# Designing a minibinder for venom peptide La1

The target is venom peptide La1 from Liocheles australasiae.

Target sequence: FGESCIAGRFIVPLGQQVTDQRDCALYKCVNYNKKFALETKRCATVNLKSGCKTVPGGAGAAFPSCCPMVTCK

Starting binder sequence: MKYRMRFRLLEKAAEGVDEGVREGVADVRVEGNRLKAMFFFPDQTPIIFMWRVQFPSEEHLEETVKEDVAFALTNKTGREFSIDDLEFEFEKLN

Structure prediction before any mutation:
């Protein structure tokens, strides 16, 4: 009740957003066609080619800075 | 490119889960290097939009969408799920 969305362990008020540092995601509660909708942004999927590796994102950083980066030689 | 994934919780994983969120449909679009998905459940609220920036390859699309379904279902229910808790049907629409 009230104008909010549930995003796992978070309650996101309508028009607000919250950063999920554990899963490196951004949640926003929006109005869509007179219904509440959860807008979720997540990191890119990483497909490692030979000669590439993943580098961790910034510790304690907010999305998208928490996303892992790919570095190749 | 447009795709559809139908998903359903396996019976053992569905215990205690509201019947209106045990299954649903993901409408998926890949536009350049971005993956955008809209998740629909029979209870009709809330709809979940999923955005991935810098999605590099359609070669792993099906696996990526399966992980996104599990994530969306976790967000919808507040319970943790993995792809092993679900069955899927994946279809390219054109």
């Amino acid at each position: 009740f009230g104008e909010s969305c549930i995003a796992g362990r978070f309650i996101v008020p309508l028009g607000q957003q919250v950063t999920d540092q554990r899963d490196c995601a951004l949640y926003k509660c929006v109005n869509y066609n007179k219904k509440f909708a959860l807008e979720t942004k997540r990191c890119a999927t990483v497909n490692l080619k030979s000669g590439c590796k993943t580098v961790p994102g910034g510790a304690g950083a907010a999305f998208p800075s928490c996303c892992p980066m790919v570095t190749c030689k | 490119m447009k795709y559809r994934m139908r998903f359903r919780l396996l019976e053992k994983a569905a215990e205690g889960v509201d019947e209106g969120v045990r299954e649903g449909v993901a409408d998926v679009r890949v536009e350049g290097n971005r993956l955008k998905a809209m998740f629909f459940f029979p209870d009709q609220t809330p709809i979940i939009f999923m955005w991935r920036v810098q999605f590099p390859s359609e070669e792993h699309l099906e696996e990526t969408v399966k992980e996104d379904v599990a994530f969306a279902l976790t967000n919808k229910t507040g319970r943790e799920f993995s792809i092993d808790d679900l069955e899927f049907e994946f279809e390219k629409l054109n």

All structures here are computer models, and every effect on binding is predicted from them rather than measured.

## Round 1

What happens when the binder has leucine in place of Pro56 and tyrosine in place of Phe71? Pro56, in a loop, touches target Thr45, while the helix residue Phe71 rests against target Asp23, Tyr27, Thr40 and Arg42.

Predicted binding is weaker, so the starting design remains the current lead. The variant cannot be placed reliably on the target, leaving no contacts to show which mutation is responsible.

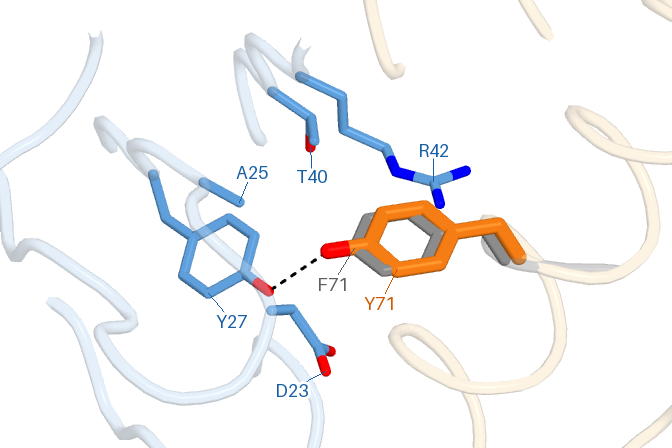
Tyrosine (orange) in place of binder Phe71 (gray), with target Asp23, Ala25, Tyr27, Thr40 and Arg42 in blue. Dashes in these pictures mark polar contacts in a single prediction; the description keeps to bonds found in a majority of the models.

## Round 2

How does the binder fare with proline in place of Met50, a loop residue lying against target Thr40 and Arg42?

The mutation weakens predicted binding and is dropped. No dependable pose emerges. Proline restricts the backbone, which may be awkward in this particular sequence, but there are no contacts to confirm that.

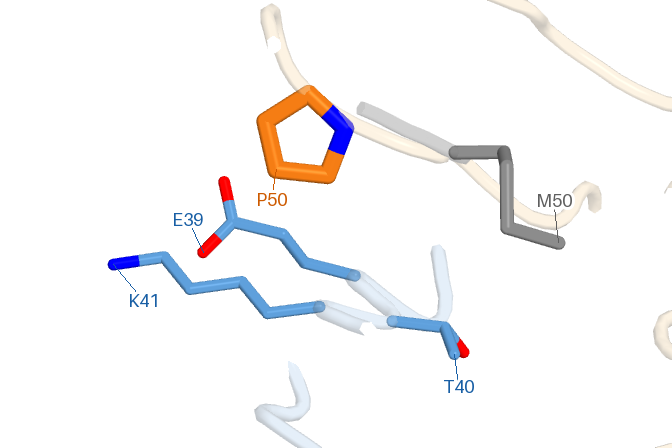
Proline in place of binder Met50, with the old binder overlaid on the new pose, near target Glu39, Thr40 and Lys41.

## Round 3

What follows from leucine in place of both Phe49 and Asn75? On a binder strand, Phe49 touches target Tyr32, Ala37 and Glu39 and forms backbone hydrogen bonds with Leu38 and Thr40. On the helix, Asn75 meets target Ala7 and Tyr27 and bonds to Gly8 backbone to backbone.

Predicted binding is about the same, and neither mutation is kept. Leu49 loses target Glu39, while Leu75 adds target Leu38 and Thr40. The backbone bonds survive and may matter more than either side chain.

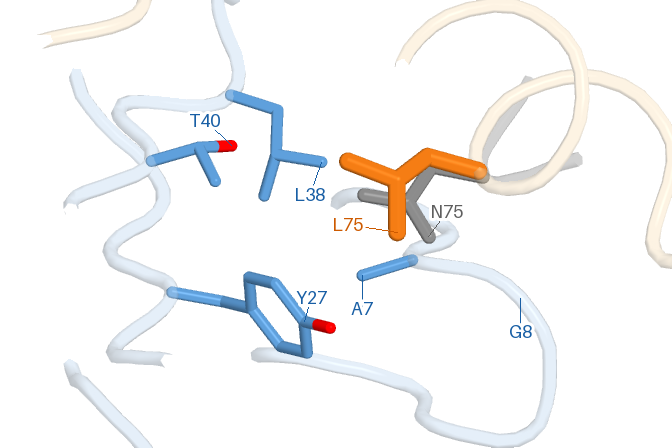
Leucine in place of binder Asn75, with target Ala7, Gly8, Tyr27, Leu38 and Thr40.

## Round 4

What does glutamate in place of His60 do? This binder helix residue touches and hydrogen-bonds to target Asn47.

Predicted binding hardly moves, and the current lead stands. Glu60 also hydrogen-bonds to target Asn47, so one polar side chain appears to substitute for the other.

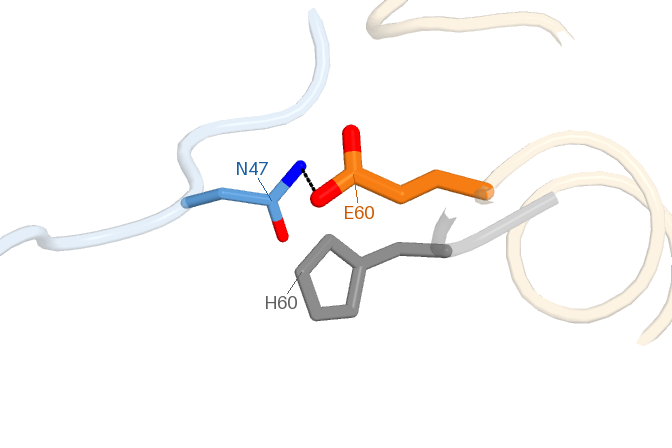
Glutamate in place of binder His60, beside target Asn47.

## Round 5

What is the effect of leucine in place of Pro56 alone, where the binder loop meets target Thr45?

There is little change in predicted binding, and the mutation is set aside. Leu56 retains the contact. This points to the binder's Tyr71, alone or in combination, as the likely difficulty in round 1.

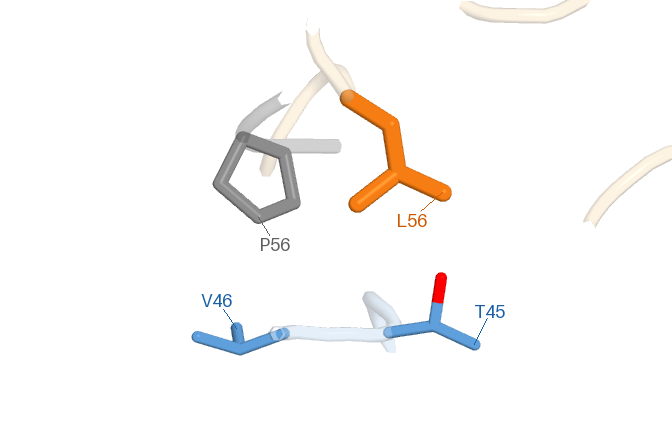
Leucine in place of binder Pro56, near target Thr45 and Val46.

## Round 6

How does leucine in place of Phe49 perform by itself? The binder's phenylalanine contacts target Tyr32, Ala37 and Glu39.

Predicted binding stays level, so the current lead is retained. Leu49 gives up target Glu39 but keeps the other contacts and the backbone bonds to target Leu38 and Thr40. An aromatic ring seems unnecessary for this strand pairing.

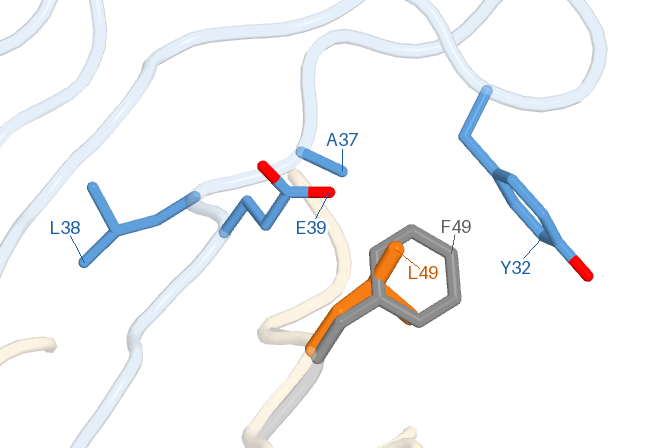
Leucine in place of binder Phe49, with target Tyr32, Ala37, Leu38 and Glu39.

## Round 7

What comes of glutamate in place of His60 together with lysine in place of Thr74? On the binder helix, His60 bonds to target Asn47, and Thr74 only grazes target Gly8.

Predicted binding is stronger, and this variant becomes the current lead. Lys74 forms a salt bridge with target Asp23, binder Phe71 gains target Ala25, and Glu60 has no lasting contact. Since Glu60 alone made little difference, the gain probably comes from lysine's long, positive side chain reaching the acidic loop residue.

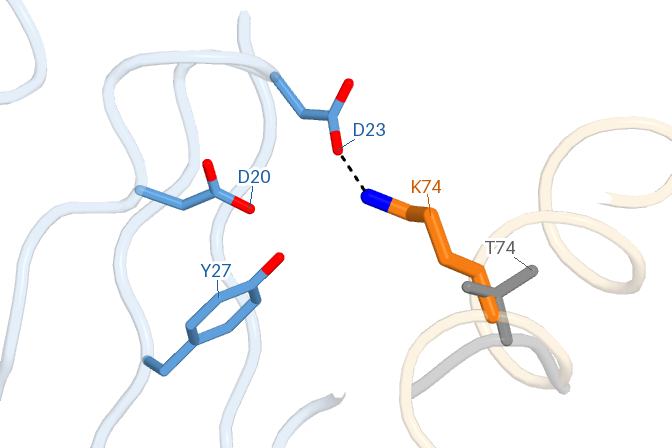
Lysine in place of binder Thr74, with target Asp20, Asp23 and Tyr27.

## Round 8

What happens with glutamate in place of Arg52? This binder loop residue hydrogen-bonds to target Thr45 and lies against the similarly charged target Arg42.

Predicted binding is essentially unchanged, and arginine stays. The pose shifts, leaving Glu52 without a steady partner. Reversing the charge creates no salt bridge here, and lost contacts may offset any relief from repulsion.

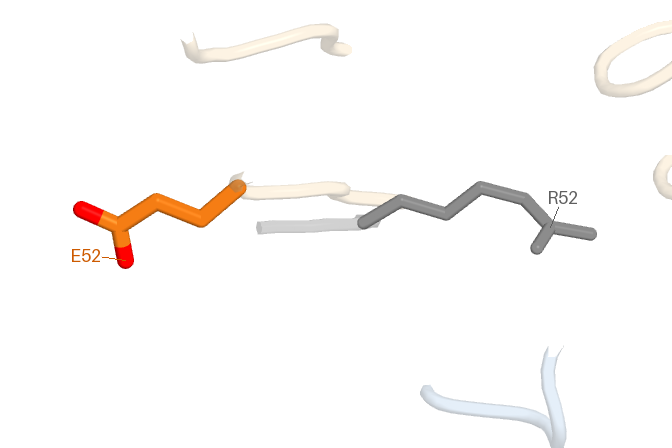
Glutamate in place of binder Arg52, with the old binder overlaid on the new pose and no target residue near enough to draw.

## Round 9

How does the binder respond to alanine in place of Ile47, a strand residue whose backbone pairs with target Leu38?

Its predicted binding is much as before, so the mutation is not adopted. Ala47 makes the same backbone bond, which suggests that a large side chain is dispensable in this pose.

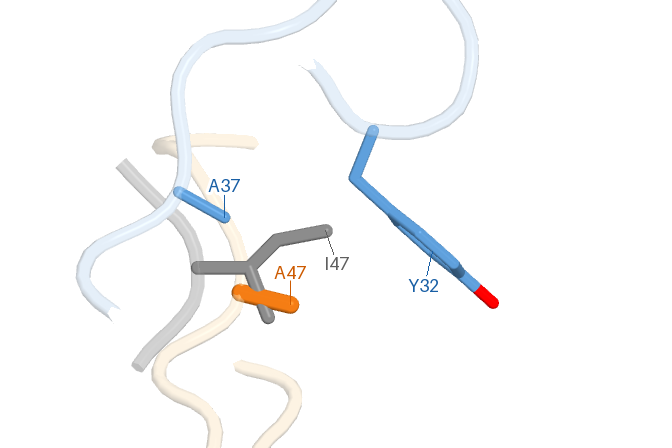
Alanine in place of binder Ile47, near target Tyr32 and Ala37.

## Round 10

What results from glycine in place of Gln44 and alanine in place of Met50? Both sit in binder loops, with Gln44 brushing target Lys35 and Met50 contacting target Thr40 and Arg42.

The pair leaves predicted binding about the same and is not kept. The Gly44 backbone hydrogen-bonds to target Lys35, while Ala50 scarcely reaches target Thr40. Either methionine contributes little, or the new contacts compensate.

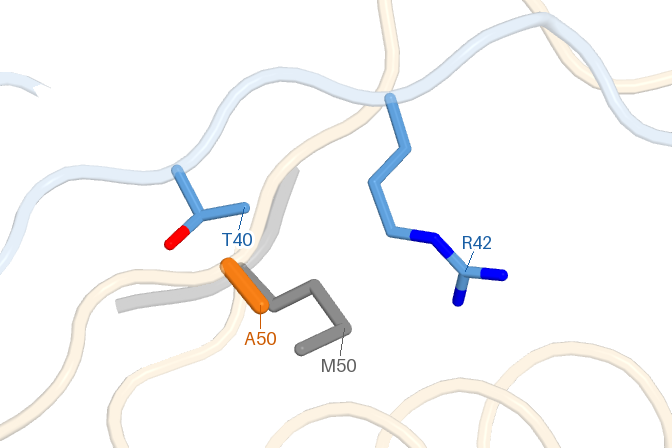
Alanine in place of binder Met50, with target Thr40 and Arg42.

## Round 11

What does tyrosine in place of Pro46 do, where a binder loop rests on target Ala37?

Predicted binding becomes weaker, and proline stays. No trustworthy pose is available to explain why. The bulky ring may fit poorly, or the loop may depend on proline's rigidity just before the pairing strand.

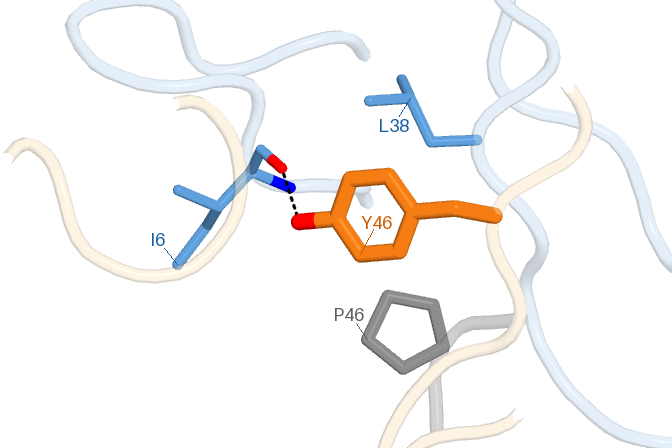
Tyrosine in place of binder Pro46, with the old binder overlaid on the new pose, near target Ile6 and Leu38.

## Round 12

How do leucine in place of Gln54 and glutamate in place of Phe71 affect the binder? Gln54 bonds through its loop backbone to target Thr45, and Phe71 covers target Asp23, Ala25, Tyr27, Thr40 and Arg42.

Predicted binding holds steady, and the current lead stands. Leu54 only skims target Thr45. Glu71 forms a salt bridge with target Arg42 and a hydrogen bond with Tyr27, but approaches the target's negative Asp23. These polar gains may balance the repulsion and lost packing.

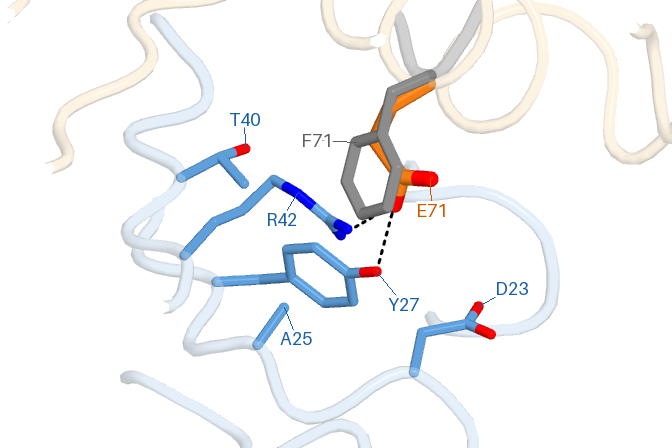
Glutamate in place of binder Phe71, with target Asp23, Ala25, Tyr27, Thr40 and Arg42.

## Round 13

What about asparagine in place of Gln54 with threonine in place of Asn75? Binder Gln54 bonds to target Thr45, while binder Asn75 touches target Ala7, Tyr27 and Leu38 and hydrogen-bonds to Gly8 and Tyr27.

No clear change in predicted binding follows, and neither mutation advances. Asn54 keeps a backbone bond to target Thr45. Thr75 still touches target Tyr27 and bonds to the Gly8 backbone, which may be enough here.

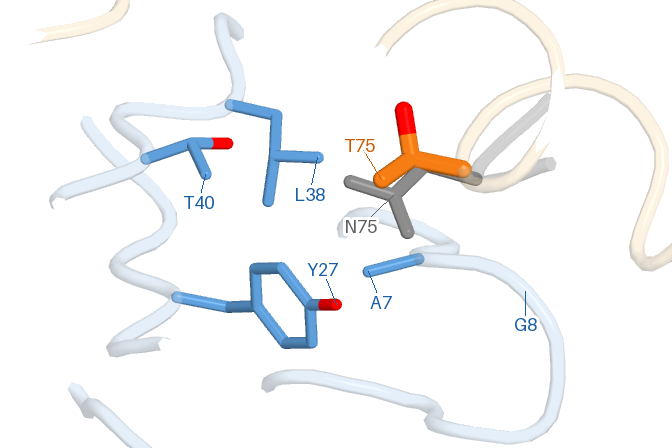
Threonine in place of binder Asn75, with target Ala7, Gly8, Tyr27, Leu38 and Thr40.

## Round 14

What does proline in place of Met50 do now that the binder carries Glu60 and Lys74? Methionine still lies against target Thr40 and Arg42.

Predicted binding is slightly stronger, making this the current lead. Pro50 contacts target Glu39 and Lys41, and the strand pairing slides along: binder Pro46 now bonds to target Leu38, and binder Ile48 to target Leu38 and Thr40. The contrast with round 2 shows that context matters. Perhaps the Lys74 salt bridge steadies the binder enough to accommodate this alignment.

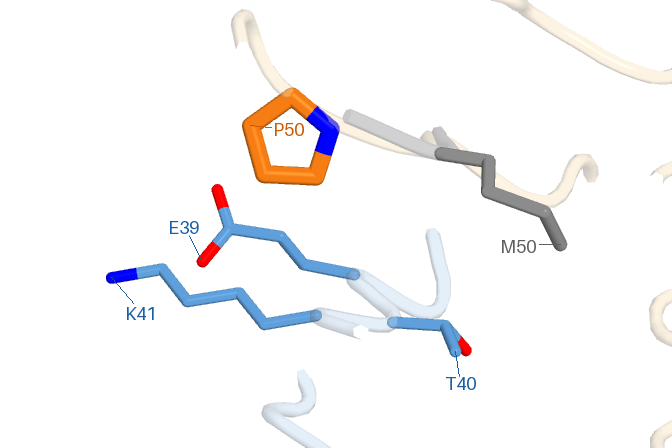
Proline in place of binder Met50, with the old binder overlaid on the new pose, beside target Glu39, Thr40 and Lys41.

## Round 15

What follows from glutamine in place of Trp51 and glycine in place of Phe55? In this binder loop, Trp51 now has no persistent target contact, and Phe55 just brushes target Thr45.

The variant has weaker predicted binding and is discarded. Neither new residue holds a contact, so direct interactions explain little. Binder Gln54 loses its hydrogen bond to target Thr45, hinting that removing both rings alters the loop's shape.

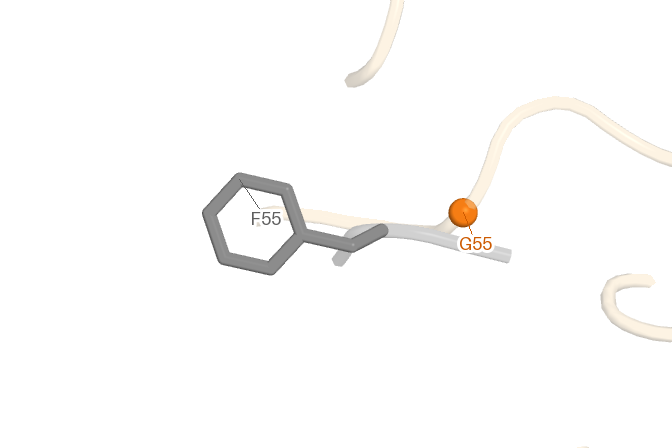
Glycine in place of binder Phe55, with the old binder overlaid on the new pose and no target residue near enough to draw.

## Round 16

How does the binder strand fare with threonine in place of Ile47 and leucine in place of Ile48? Ile47 touches target Leu38, while Ile48 sits against target Tyr32 and Ala37 and pairs with the Leu38 and Thr40 backbone.

Predicted binding is weaker, so both isoleucines remain. Thr47 makes only glancing contact with target Leu38 and Thr40. Leu48 keeps the backbone bonds but trades target Tyr32 and Ala37 for Glu39. Reduced hydrophobic packing is a plausible cause, though neither mutation is isolated.

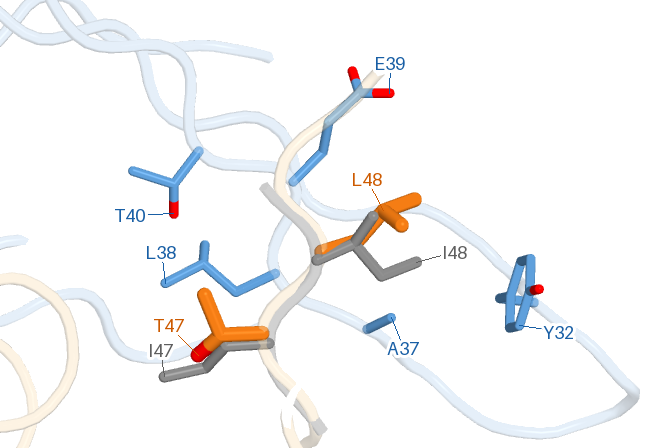
Threonine in place of binder Ile47 and leucine in place of Ile48, with target Tyr32, Ala37, Leu38, Glu39 and Thr40.

## Round 17

What if leucine in place of Ile48 comes with aspartate in place of Met38? Both binder strand residues touch target Tyr32, and Ile48 also meets target Ala37.

Predicted binding is roughly equal to that of the current lead, which stays. Asp38 has no steady contact, but Leu48 preserves isoleucine's interactions, and binder Phe40 and Pro46 reach target Tyr32. Leucine can apparently fit, so the loss in round 16 may reflect Thr47 or that particular combination.

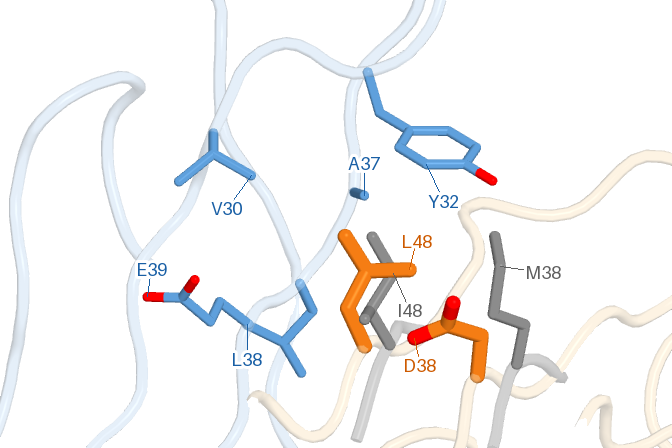
Leucine in place of binder Ile48 and aspartate in place of Met38, with target Val30, Tyr32, Ala37, Leu38 and Glu39.

## Round 18

What happens with isoleucine in place of Met38, glycine in place of Phe55 and leucine in place of Pro56? In the binder, Met38 touches target Tyr32, Phe55 grazes target Thr45, and Pro56 has no stable contact.

Stronger predicted binding makes this variant the current lead. Ile38 stays against target Tyr32, joined by binder Phe40, while Gly55 and Leu56 hold no contacts. Binder Thr64 gains a backbone hydrogen bond to target Arg42 and touches target Thr45. The helix may settle more favorably, but no single mutation can be credited.

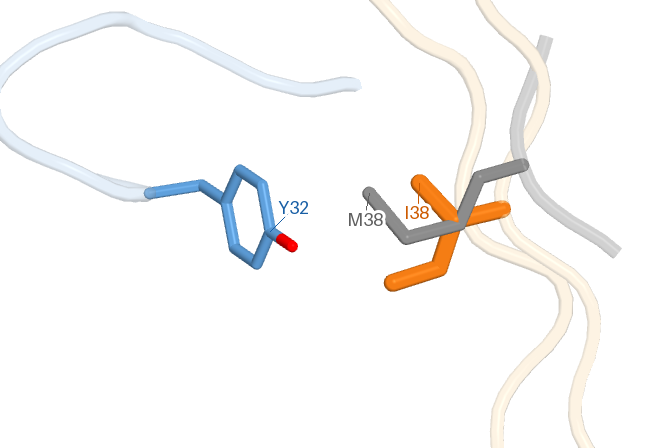
Isoleucine in place of binder Met38, beside target Tyr32.

## What La1 wants from a binder

The best design overall comes from round 18 and carries Ile38, Pro50, Gly55, Leu56, Glu60 and Lys74. Its predicted binding is far stronger than the starting design's, and its interface is modelled with moderate confidence.

Final binder sequence: MKYRMRFRLLEKAAEGVDEGVREGVADVRVEGNRLKAIFFFPDQTPIIFPWRVQGLSEEELEETVKEDVAFALKNKTGREFSIDDLEFEFEKLN

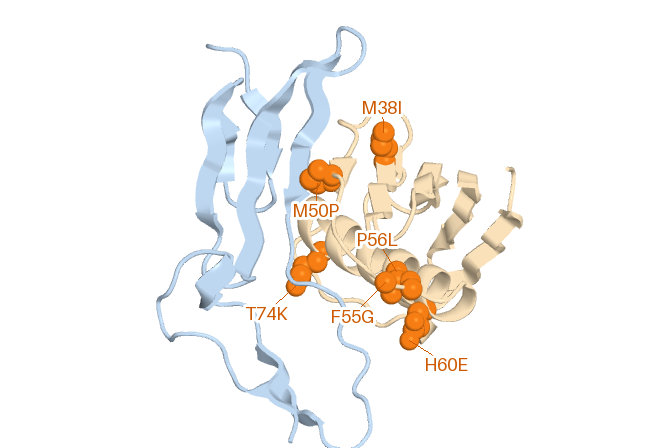
The whole final complex, with the target pale blue, the binder pale orange and side chains that differ from the start as orange spheres.

The predictions favor a binder that pairs with the backbone of target Leu38 and Thr40, here through Pro46 and Ile48. Hydrophobic side chains surround that pairing: binder Ile38, Phe40 and Ile48 cover target Tyr32, and binder Phe49 meets target Thr40 and Arg42. Binder Pro50, against target Glu39 and Lys41, is favored only once Glu60 and Lys74 are present.

On the binder helix, the predictions favor complementary charge, most clearly a positive side chain at position 74 facing target Asp23. Acidic Glu67 and Asp68 form salt bridges with target Arg42, though neither is varied. Position 71 supplies broad aromatic contact, with glutamate also tolerated in one pairing, and position 75 keeps its backbone bond to target Gly8 with several side chains.

The predictions argue against tyrosine at binder position 46 and probably 71, against thinning the hydrophobic contacts of positions 47 and 48 together, and against removing both Trp51 and Phe55, even when those residues hardly contact the target.